# Nanobody mutations at a helical site on a DUF3343 protein

A glutamate projects from a helix at the centre of this site on the DUF3343 domain-containing protein of Treponema pedis, with polar neighbours on one side and leucine, glycine and alanine on the other. All structures here are computed, and every statement about binding is a prediction from a modelled interface rather than a measurement.

Target sequence: MNTEVFAIFSFSSSHYAIAAEIAVKGKEEARLIPLPPEISAGCGLVLRVKEDAVKNTAELLNGAEIPYEEIYKLTVENKKRIAEKYDLL

Starting nanobody: QVQLVESGGGLVQAGGSLRLSCGASGTDISDYAMGWYRQASGKQRELVASITSYGNTYYADSVKGRFTISRDNAKNTVYLQMNSLKPEDTAVYYCKAWRLRGSGYAPYWGQGTQVTVSS

Predicted structure:
């Protein structure tokens, strides 16, 4: 049974998503991916990072003043995906 | 209450170096991200460098390779080593501390220290 957990940062525009990827490049393993339909039927780019990188990623984006809208937990188990809103401490 | 106090600013000739310090009180900075921002006269404030609570650094392109941010959590202090200074680096430099609580963040700012680079 393979379970992977990621965090997804959403943005109001693709420009912010691209800036976010640049800000974390070389610091965290991160990828821009299409907005998962499990979160919203809309279009766009989101930033995916590993779950343990959420705090560091948020700190980097806040420091660079790159606004994000929401953070989601994306759980991938046996090729199925579940997205749920992420609570930060 | 959290307070940040910058020091180390001053007048320096182009090509010279300065080290800025930001001493924190009222909290332990080990759980905070820290950063340096600057505002030149008539310009918008801009990020210079940041360091996360995990130690990851980020630099503006205009200072990369010349400036180094570091933190000493035991002394509750963050530093900005500024080398190869240019007149364009002239600005008031501000220290900022932030951390996440729930879905937001609550930054603290210092009062600023003037850096003036003469040609």
């Amino acid at each position: 049974m393979n379970t992977e957990v990621f965090a997804i940062f959403s943005f109001s525009s693709s420009h912010y998503a691209i800036a976010a990827e640049i800000a974390v490049k070389g610091k965290e393993e991160a990828r821009l991916i299409p907005l998962p339909p499990e979160i919203s039927a809309g279009c766009g780019l989101v930033l995916r990072v590993k779950e343990d990188a959420v705090k560091n990623t948020a700190e980097l984006l806040n420091g660079a003043e790159i606004p994000y809208e929401e953070i989601y937990k994306l759980t991938v188990e046996n090729k199925k995906r579940i997205a749920e809103k992420y609570d930060l401490l | 209450q959290v307070q940040l106090v910058e020091s180390g600013g001053g007048l320096v000739q182009a090509g010279g170096s300065l080290r800025l310090s930001c001493g924190a009180s009222g909290t332990d900075i080990s759980d905070y991200a820290m950063g340096w921002y600057r505002q030149a006269s008539g310009k918008q404030r801009e990020l210079v460098a940041s360091i996360t609570s995990y130690g990851n650094t980020y630099y503006a392109d205009s200072v990369k390779g010349r400036f180094t941010i570091s933190r000493d959590n035991a002394k509750n202090t963050v530093y900005l080593q500024m080398n190869s200074l240019k007149p364009e680096d002239t600005a008031v430099y501000y220290c900022k501390a932030w951390r996440l609580r729930g879905s937001g963040y609550a930054p603290y700012w210092g009062q600023g220290t003037q850096v003036t680079v003469s040609s």

Numbering runs sequentially along each chain, without an antibody scheme, and residues belong to the binder unless marked as the target's.

Initially, S53 in CDR2 hydrogen-bonds to the central glutamate, target E59, while A33 and T52 rest against it. In CDR3, W98, L100 and Y105 cover target A58, N62, G63 and L88. Salt bridges join D31 to target K55 and framework R45 to target E65. Each variant is built from and compared with the incumbent, the best design so far.

## N to D at position 56, Y to F at position 105

This pair is predicted to improve binding. In CDR2, D56 keeps the hydrogen bond to target N56 and lies against target K27, whose positive charge may offset the nearby target E28. Where Y105 met only target N62, the less polar F105 also reaches target A58 and Y68. Neither mutation is isolated, and both enter the incumbent.

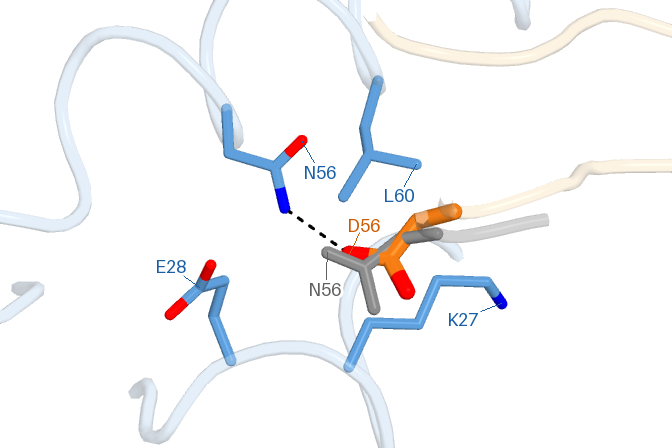
N to D at position 56 near target K27, E28, N56 and L60, with the old side chain gray, the new orange and target residues blue. In every panel, a dashed line is a polar contact in that particular model; the discussion ignores those that don't recur across predictions.

## D to I at position 31, Y to F at position 58

These mutations are expected to reduce affinity sharply and are discarded. In CDR1, isoleucine cannot keep the salt bridge to target K55. F58 adds contacts with target L60 and G63, but the pose shifts, breaking hydrogen bonds from T52 to target N56 and from the S53 backbone to target E59. These central losses may outweigh new bonds to target E65.

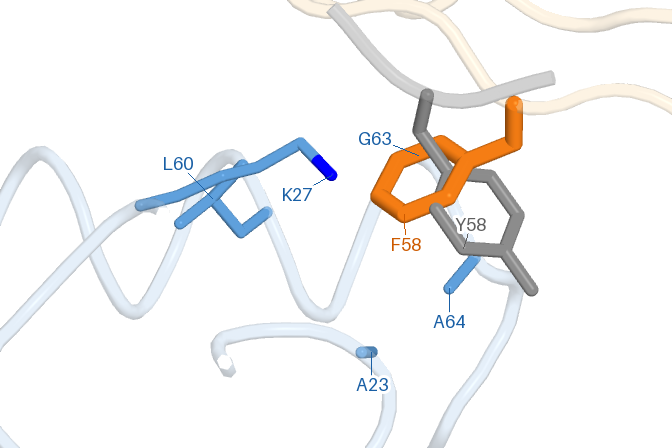
Y to F at position 58, with target A23, L60, G63 and A64.

## S to D at position 53, L to I at position 100, F to H at position 105

The variant is expected to be a much weaker binder, so the incumbent stands. It cannot be placed reliably on the target. Plausibly, D53 repels target E59, to which serine donated a hydrogen bond, though both CDR3 mutations could also disturb packing around target A58.

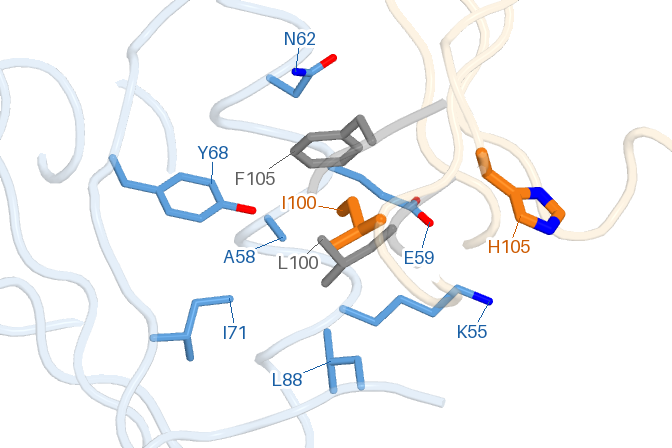
L to I at position 100 and F to H at position 105, overlaid on the incumbent's pose near target A58, N62 and L88.

## Y to N at position 32, Y to I at position 58, G to R at position 102

Together these are predicted to strengthen binding, and all are carried forward. I58 trades the tyrosine's contact with target A23 for target L60 and keeps target A64, an aliphatic match for a nonpolar patch. Glycine at 102 grazed target L88, whereas arginine skirts target D87 and L89, perhaps adding electrostatic attraction. Position 32 has no persistent contact either way. D31 exchanges its salt bridge with target K55 for a backbone hydrogen bond.

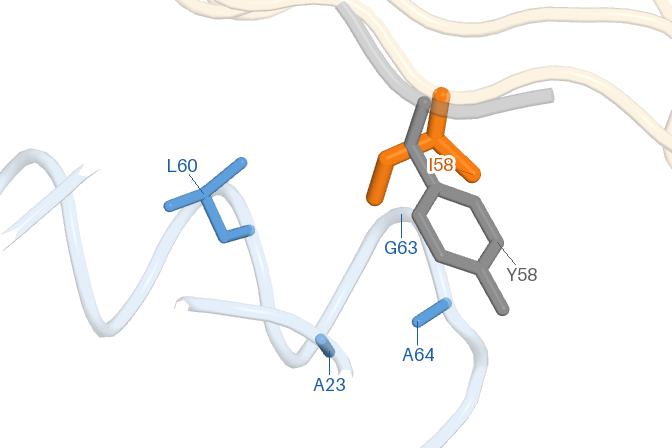
Y to I at position 58, beside target A23, L60, G63 and A64.

## D to N at position 56, R to G at position 102, F to Y at position 105

These reversions are predicted to impair binding greatly and are dropped. The contacts offer little explanation: N56 and Y105 keep their predecessors' partners, and position 102 remains marginal.

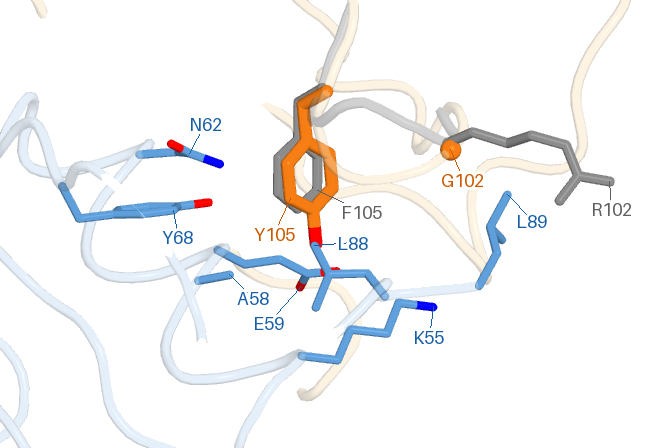
F to Y at position 105 and R to G at position 102, with target A58, E59, L88 and L89.

## T to I at position 52, S to Y at position 53, R to K at position 101

This combination is expected to reduce affinity severely, leaving the incumbent in place. No dependable pose emerges. T52 and S53 offered small hydroxyl groups to target N56 and E59, and bulkier replacements probably disrupt that close fit. R101 had only brushed target L89.

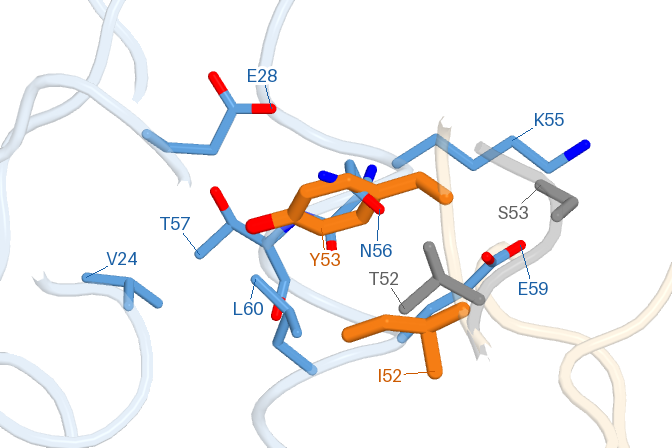
T to I at position 52 and S to Y at position 53, overlaid on the incumbent's pose near target N56, E59 and L60.

## D to Q at position 31, D to N at position 56, F to H at position 105

A far weaker binder is expected, and the variant is set aside. Its placement is uncertain, so the fate of the bonds from positions 31 and 56 to target K55 and N56 is unknown. Polar histidine may suit target A58 and L88 less well than phenylalanine does.

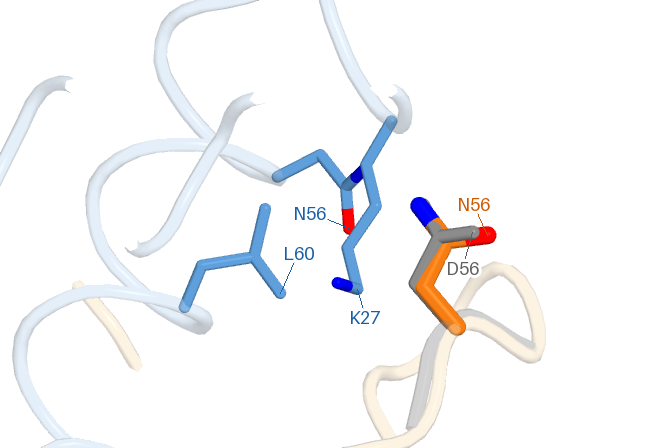
D to N at position 56, overlaid on the incumbent's pose beside target K27, N56 and L60.

## D to Y at position 31, S to I at position 50

Predicted binding is essentially unchanged, and the incumbent stays. I50 settles against target L60 and G63, where serine scarcely reached the latter, but Y31 loses the backbone hydrogen bond to target K55. Gains and losses, including several elsewhere, may cancel.

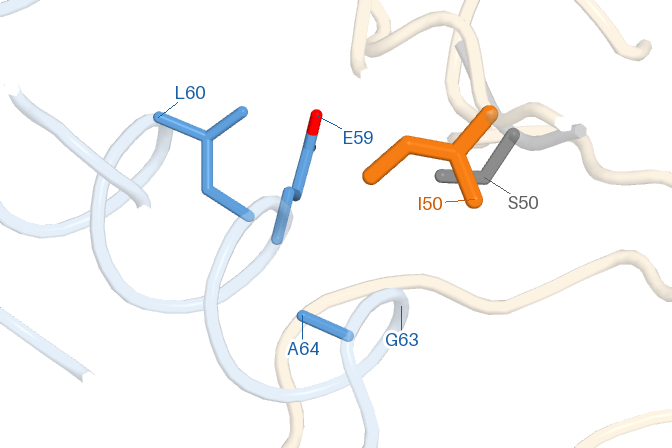
S to I at position 50, with target E59, L60, G63 and A64.

## D to Q at position 56, T to W at position 57, I to F at position 58

These CDR2 mutations are predicted to weaken binding substantially and are not kept. Q56 still hydrogen-bonds to target N56 and adds a bond to the backbone of target K27, while position 57 stays peripheral. F58 leaves target L60 and A64, which isoleucine covered, and that lost nonpolar contact may contribute.

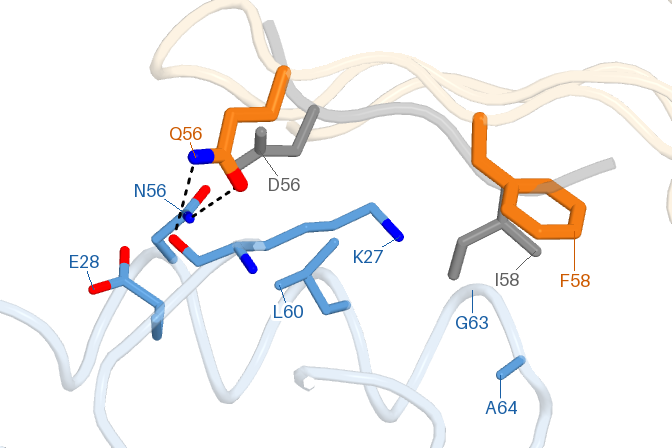
D to Q at position 56 and I to F at position 58, near target K27, N56, L60 and A64.

## D to Y at position 56, I to L at position 58, R to G at position 102

This variant is expected to be a much weaker binder and is discarded. Y56 touches target N56 without hydrogen-bonding to it, and L58 retains target A64 but loses target L60. Glycine also removes the positive charge near target D87. Any of these could matter.

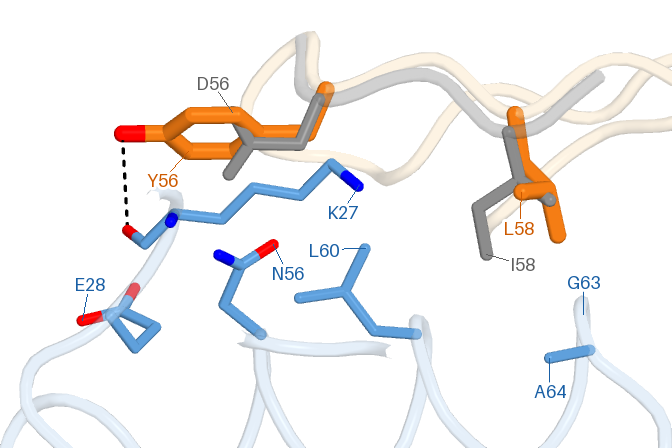
D to Y at position 56 and I to L at position 58, near target K27, N56, L60 and A64.

## D to N at position 56, R to G at position 102

The pair is predicted to impair binding heavily, so the incumbent remains. Position 56 keeps its partners and position 102 stays at the fringe, but L100 loses target L89 and F105 loses target L88. Arginine may help position CDR3. The similar decline seen earlier with these reversions evidently does not require tyrosine at 105.

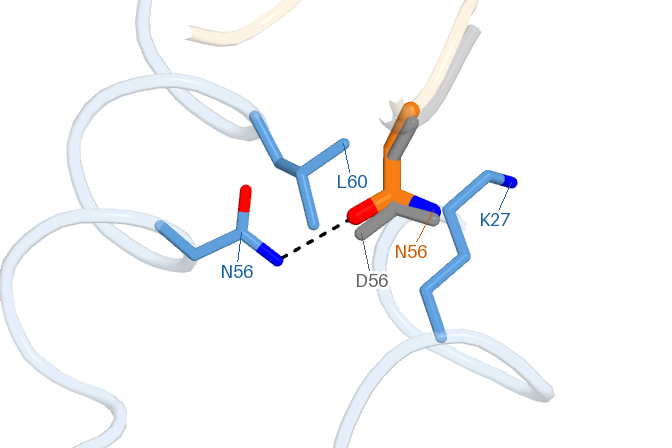
D to N at position 56, with target K27, N56 and L60.

## A to H at position 33, L to M at position 100, F to M at position 105

These mutations are expected to reduce affinity greatly, and none is retained. Without a trustworthy pose, explanations are tentative. Histidine may crowd target E59 where alanine fitted, and flexible methionines may cover target A58, L88 and L89 less snugly.

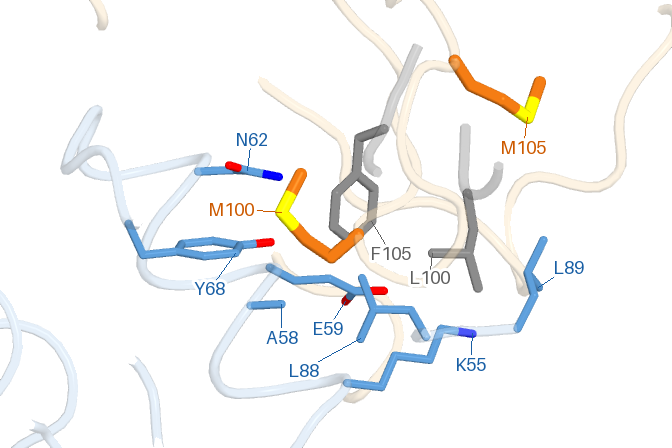
L to M at position 100 and F to M at position 105, overlaid on the incumbent's pose near target A58, L88 and L89.

## Y to I at position 54, R to I at position 99, G to S at position 104

This set is expected to enhance affinity, and the variant becomes the incumbent. The contacts do not show why: I54 keeps target N56 but gives up the tyrosine's contact with target K55, and positions 99 and 104 have no stable partner before or after. An effect on the shape of CDR3 is possible.

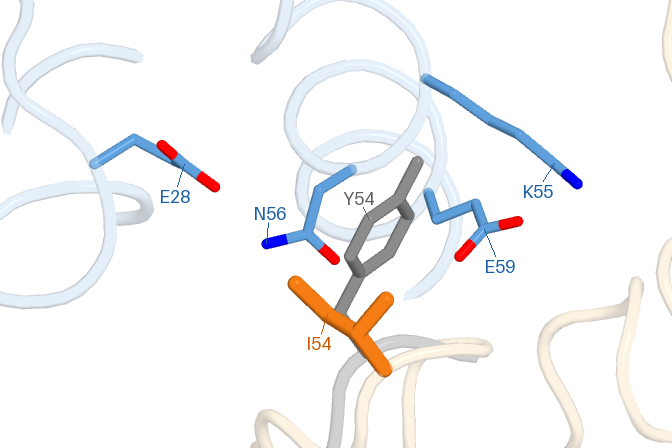
Y to I at position 54, beside target E28, K55, N56 and E59.

## T to V at position 52, R to N at position 102, F to R at position 105

The combination is predicted to weaken binding drastically and is dropped. Its docking is unresolved. Valine mimics threonine's shape but lacks a hydroxyl for target N56, R105 would bring charge to the nonpolar target A58 and L88, and the peripheral arginine at 102 is gone.

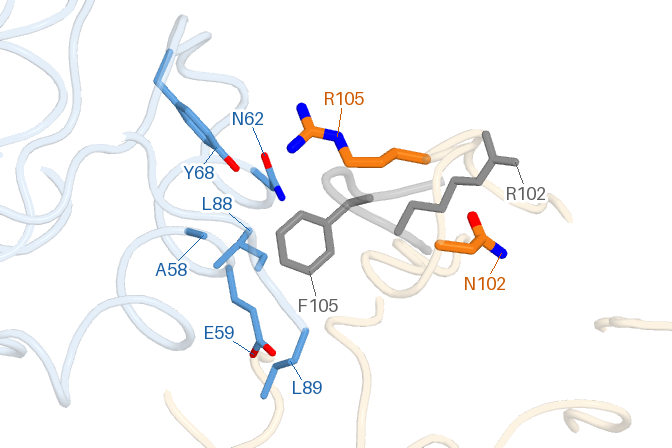
F to R at position 105 and R to N at position 102, with target A58, E59, L88 and L89.

## D to I at position 31, N to I at position 32, T to S at position 52

The result is expected to be a far weaker binder, and the incumbent holds. The model settles on no reliable arrangement. Serine keeps a hydroxyl but lacks the methyl that may help T52 fit among target N56, E59 and L60. The isoleucines could equally disturb CDR1 beside target K55.

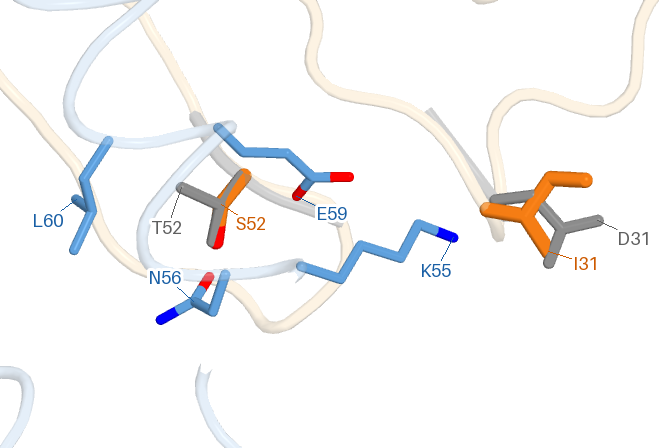
T to S at position 52 and D to I at position 31, overlaid on the incumbent's pose near target K55, N56, E59 and L60.

## A to G at position 33, I to Y at position 54

Expected affinity stays about level, and the incumbent is retained. Glycine largely gives up alanine's contact with target E59, while Y54 regains target K55. Either these effects compensate, or isoleucine at 54 contributed little to the earlier gain.

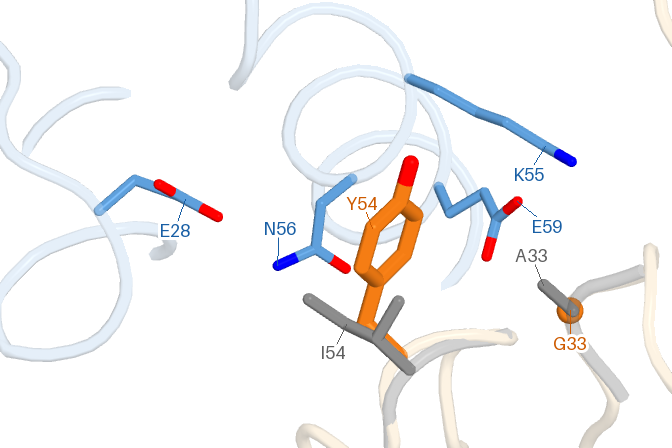
I to Y at position 54 and A to G at position 33, with target K55, N56 and E59.

## A to F at position 33, D to I at position 56

This pair is predicted to impair binding severely and is set aside. F33 extends beyond target E59 to target G63, while W98 loses target N62 and G63, suggesting that the new ring displaces the tryptophan. I56 still meets target K27 but forfeits the hydrogen bond to target N56.

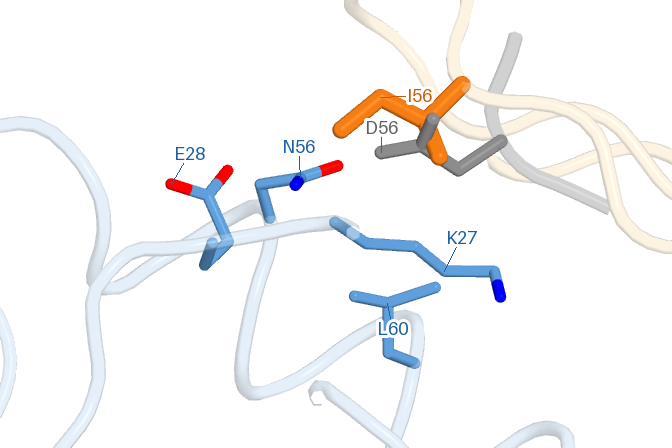
D to I at position 56, near target K27, E28, N56 and L60.

## D to N at position 56, I to Y at position 58, F to Y at position 105

These reversions are predicted to leave binding much the same, and the incumbent stays. N56 preserves the hydrogen bond to target N56 and picks up target L60, which Y58 releases. Y105 keeps target A58 and L88 but loses target E59, and framework contacts form at target A64 and E65. Unlike the earlier variants combining N56 with G102, this one retains R102, hinting that the arginine matters, although the backgrounds differ.

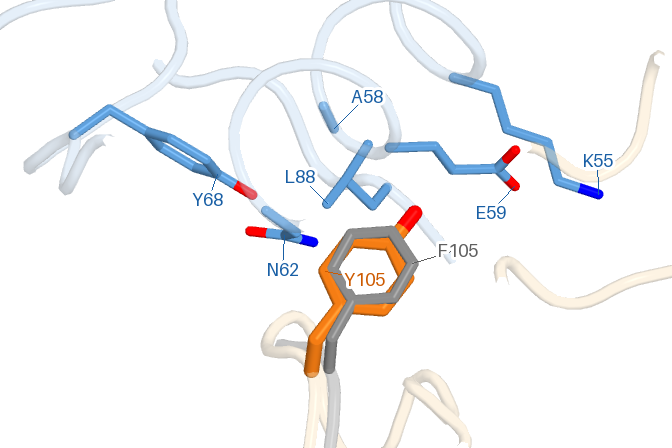
F to Y at position 105, with target A58, E59, N62 and L88.

## The final design

The best design overall is the last incumbent: QVQLVESGGGLVQAGGSLRLSCGASGTDISDNAMGWYRQASGKQRELVASITSIGDTIYADSVKGRFTISRDNAKNTVYLQMNSLKPEDTAVYYCKAWILRRSSFAPYWGQGTQVTVSS

It differs from the start by carrying N32, I54, D56, I58, I99, R102, S104 and F105. Its interface is modelled with confidence, and it is expected to be a much stronger binder than the starting nanobody.

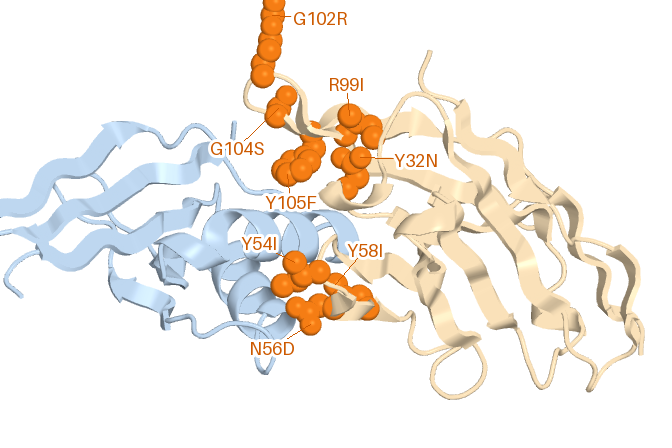
The whole final complex, with the target pale blue, the binder pale orange and side chains that differ from the start as orange spheres.

## What this target wants from a binder

The predictions favor small polar side chains against the helix: T52 hydrogen-bonding to target N56, and S53 to target E59. Beside them, position 33 is best kept small. Position 56 suits aspartate or asparagine, both short enough to lie by target K27 while bonding to target N56.

Around this polar centre they favor nonpolar cover, with I58 on target L60 and A64, W98 on target N62 and G63, L100 on target L88 and L89, and F105 on target A58 and L88. Tyrosine can be accommodated at 54, 58 and 105. Arginine at 102 appears worth keeping despite its slight contact, since every variant that removes it is predicted to bind far more weakly.

Because the mutations come in groups, these preferences remain inferences. With that limit, the predictions argue against bulk at 33, replacing threonine at 52, acidic or large residues at 53, hydrophobic residues at 56, phenylalanine at 58, and histidine, methionine or arginine at 105.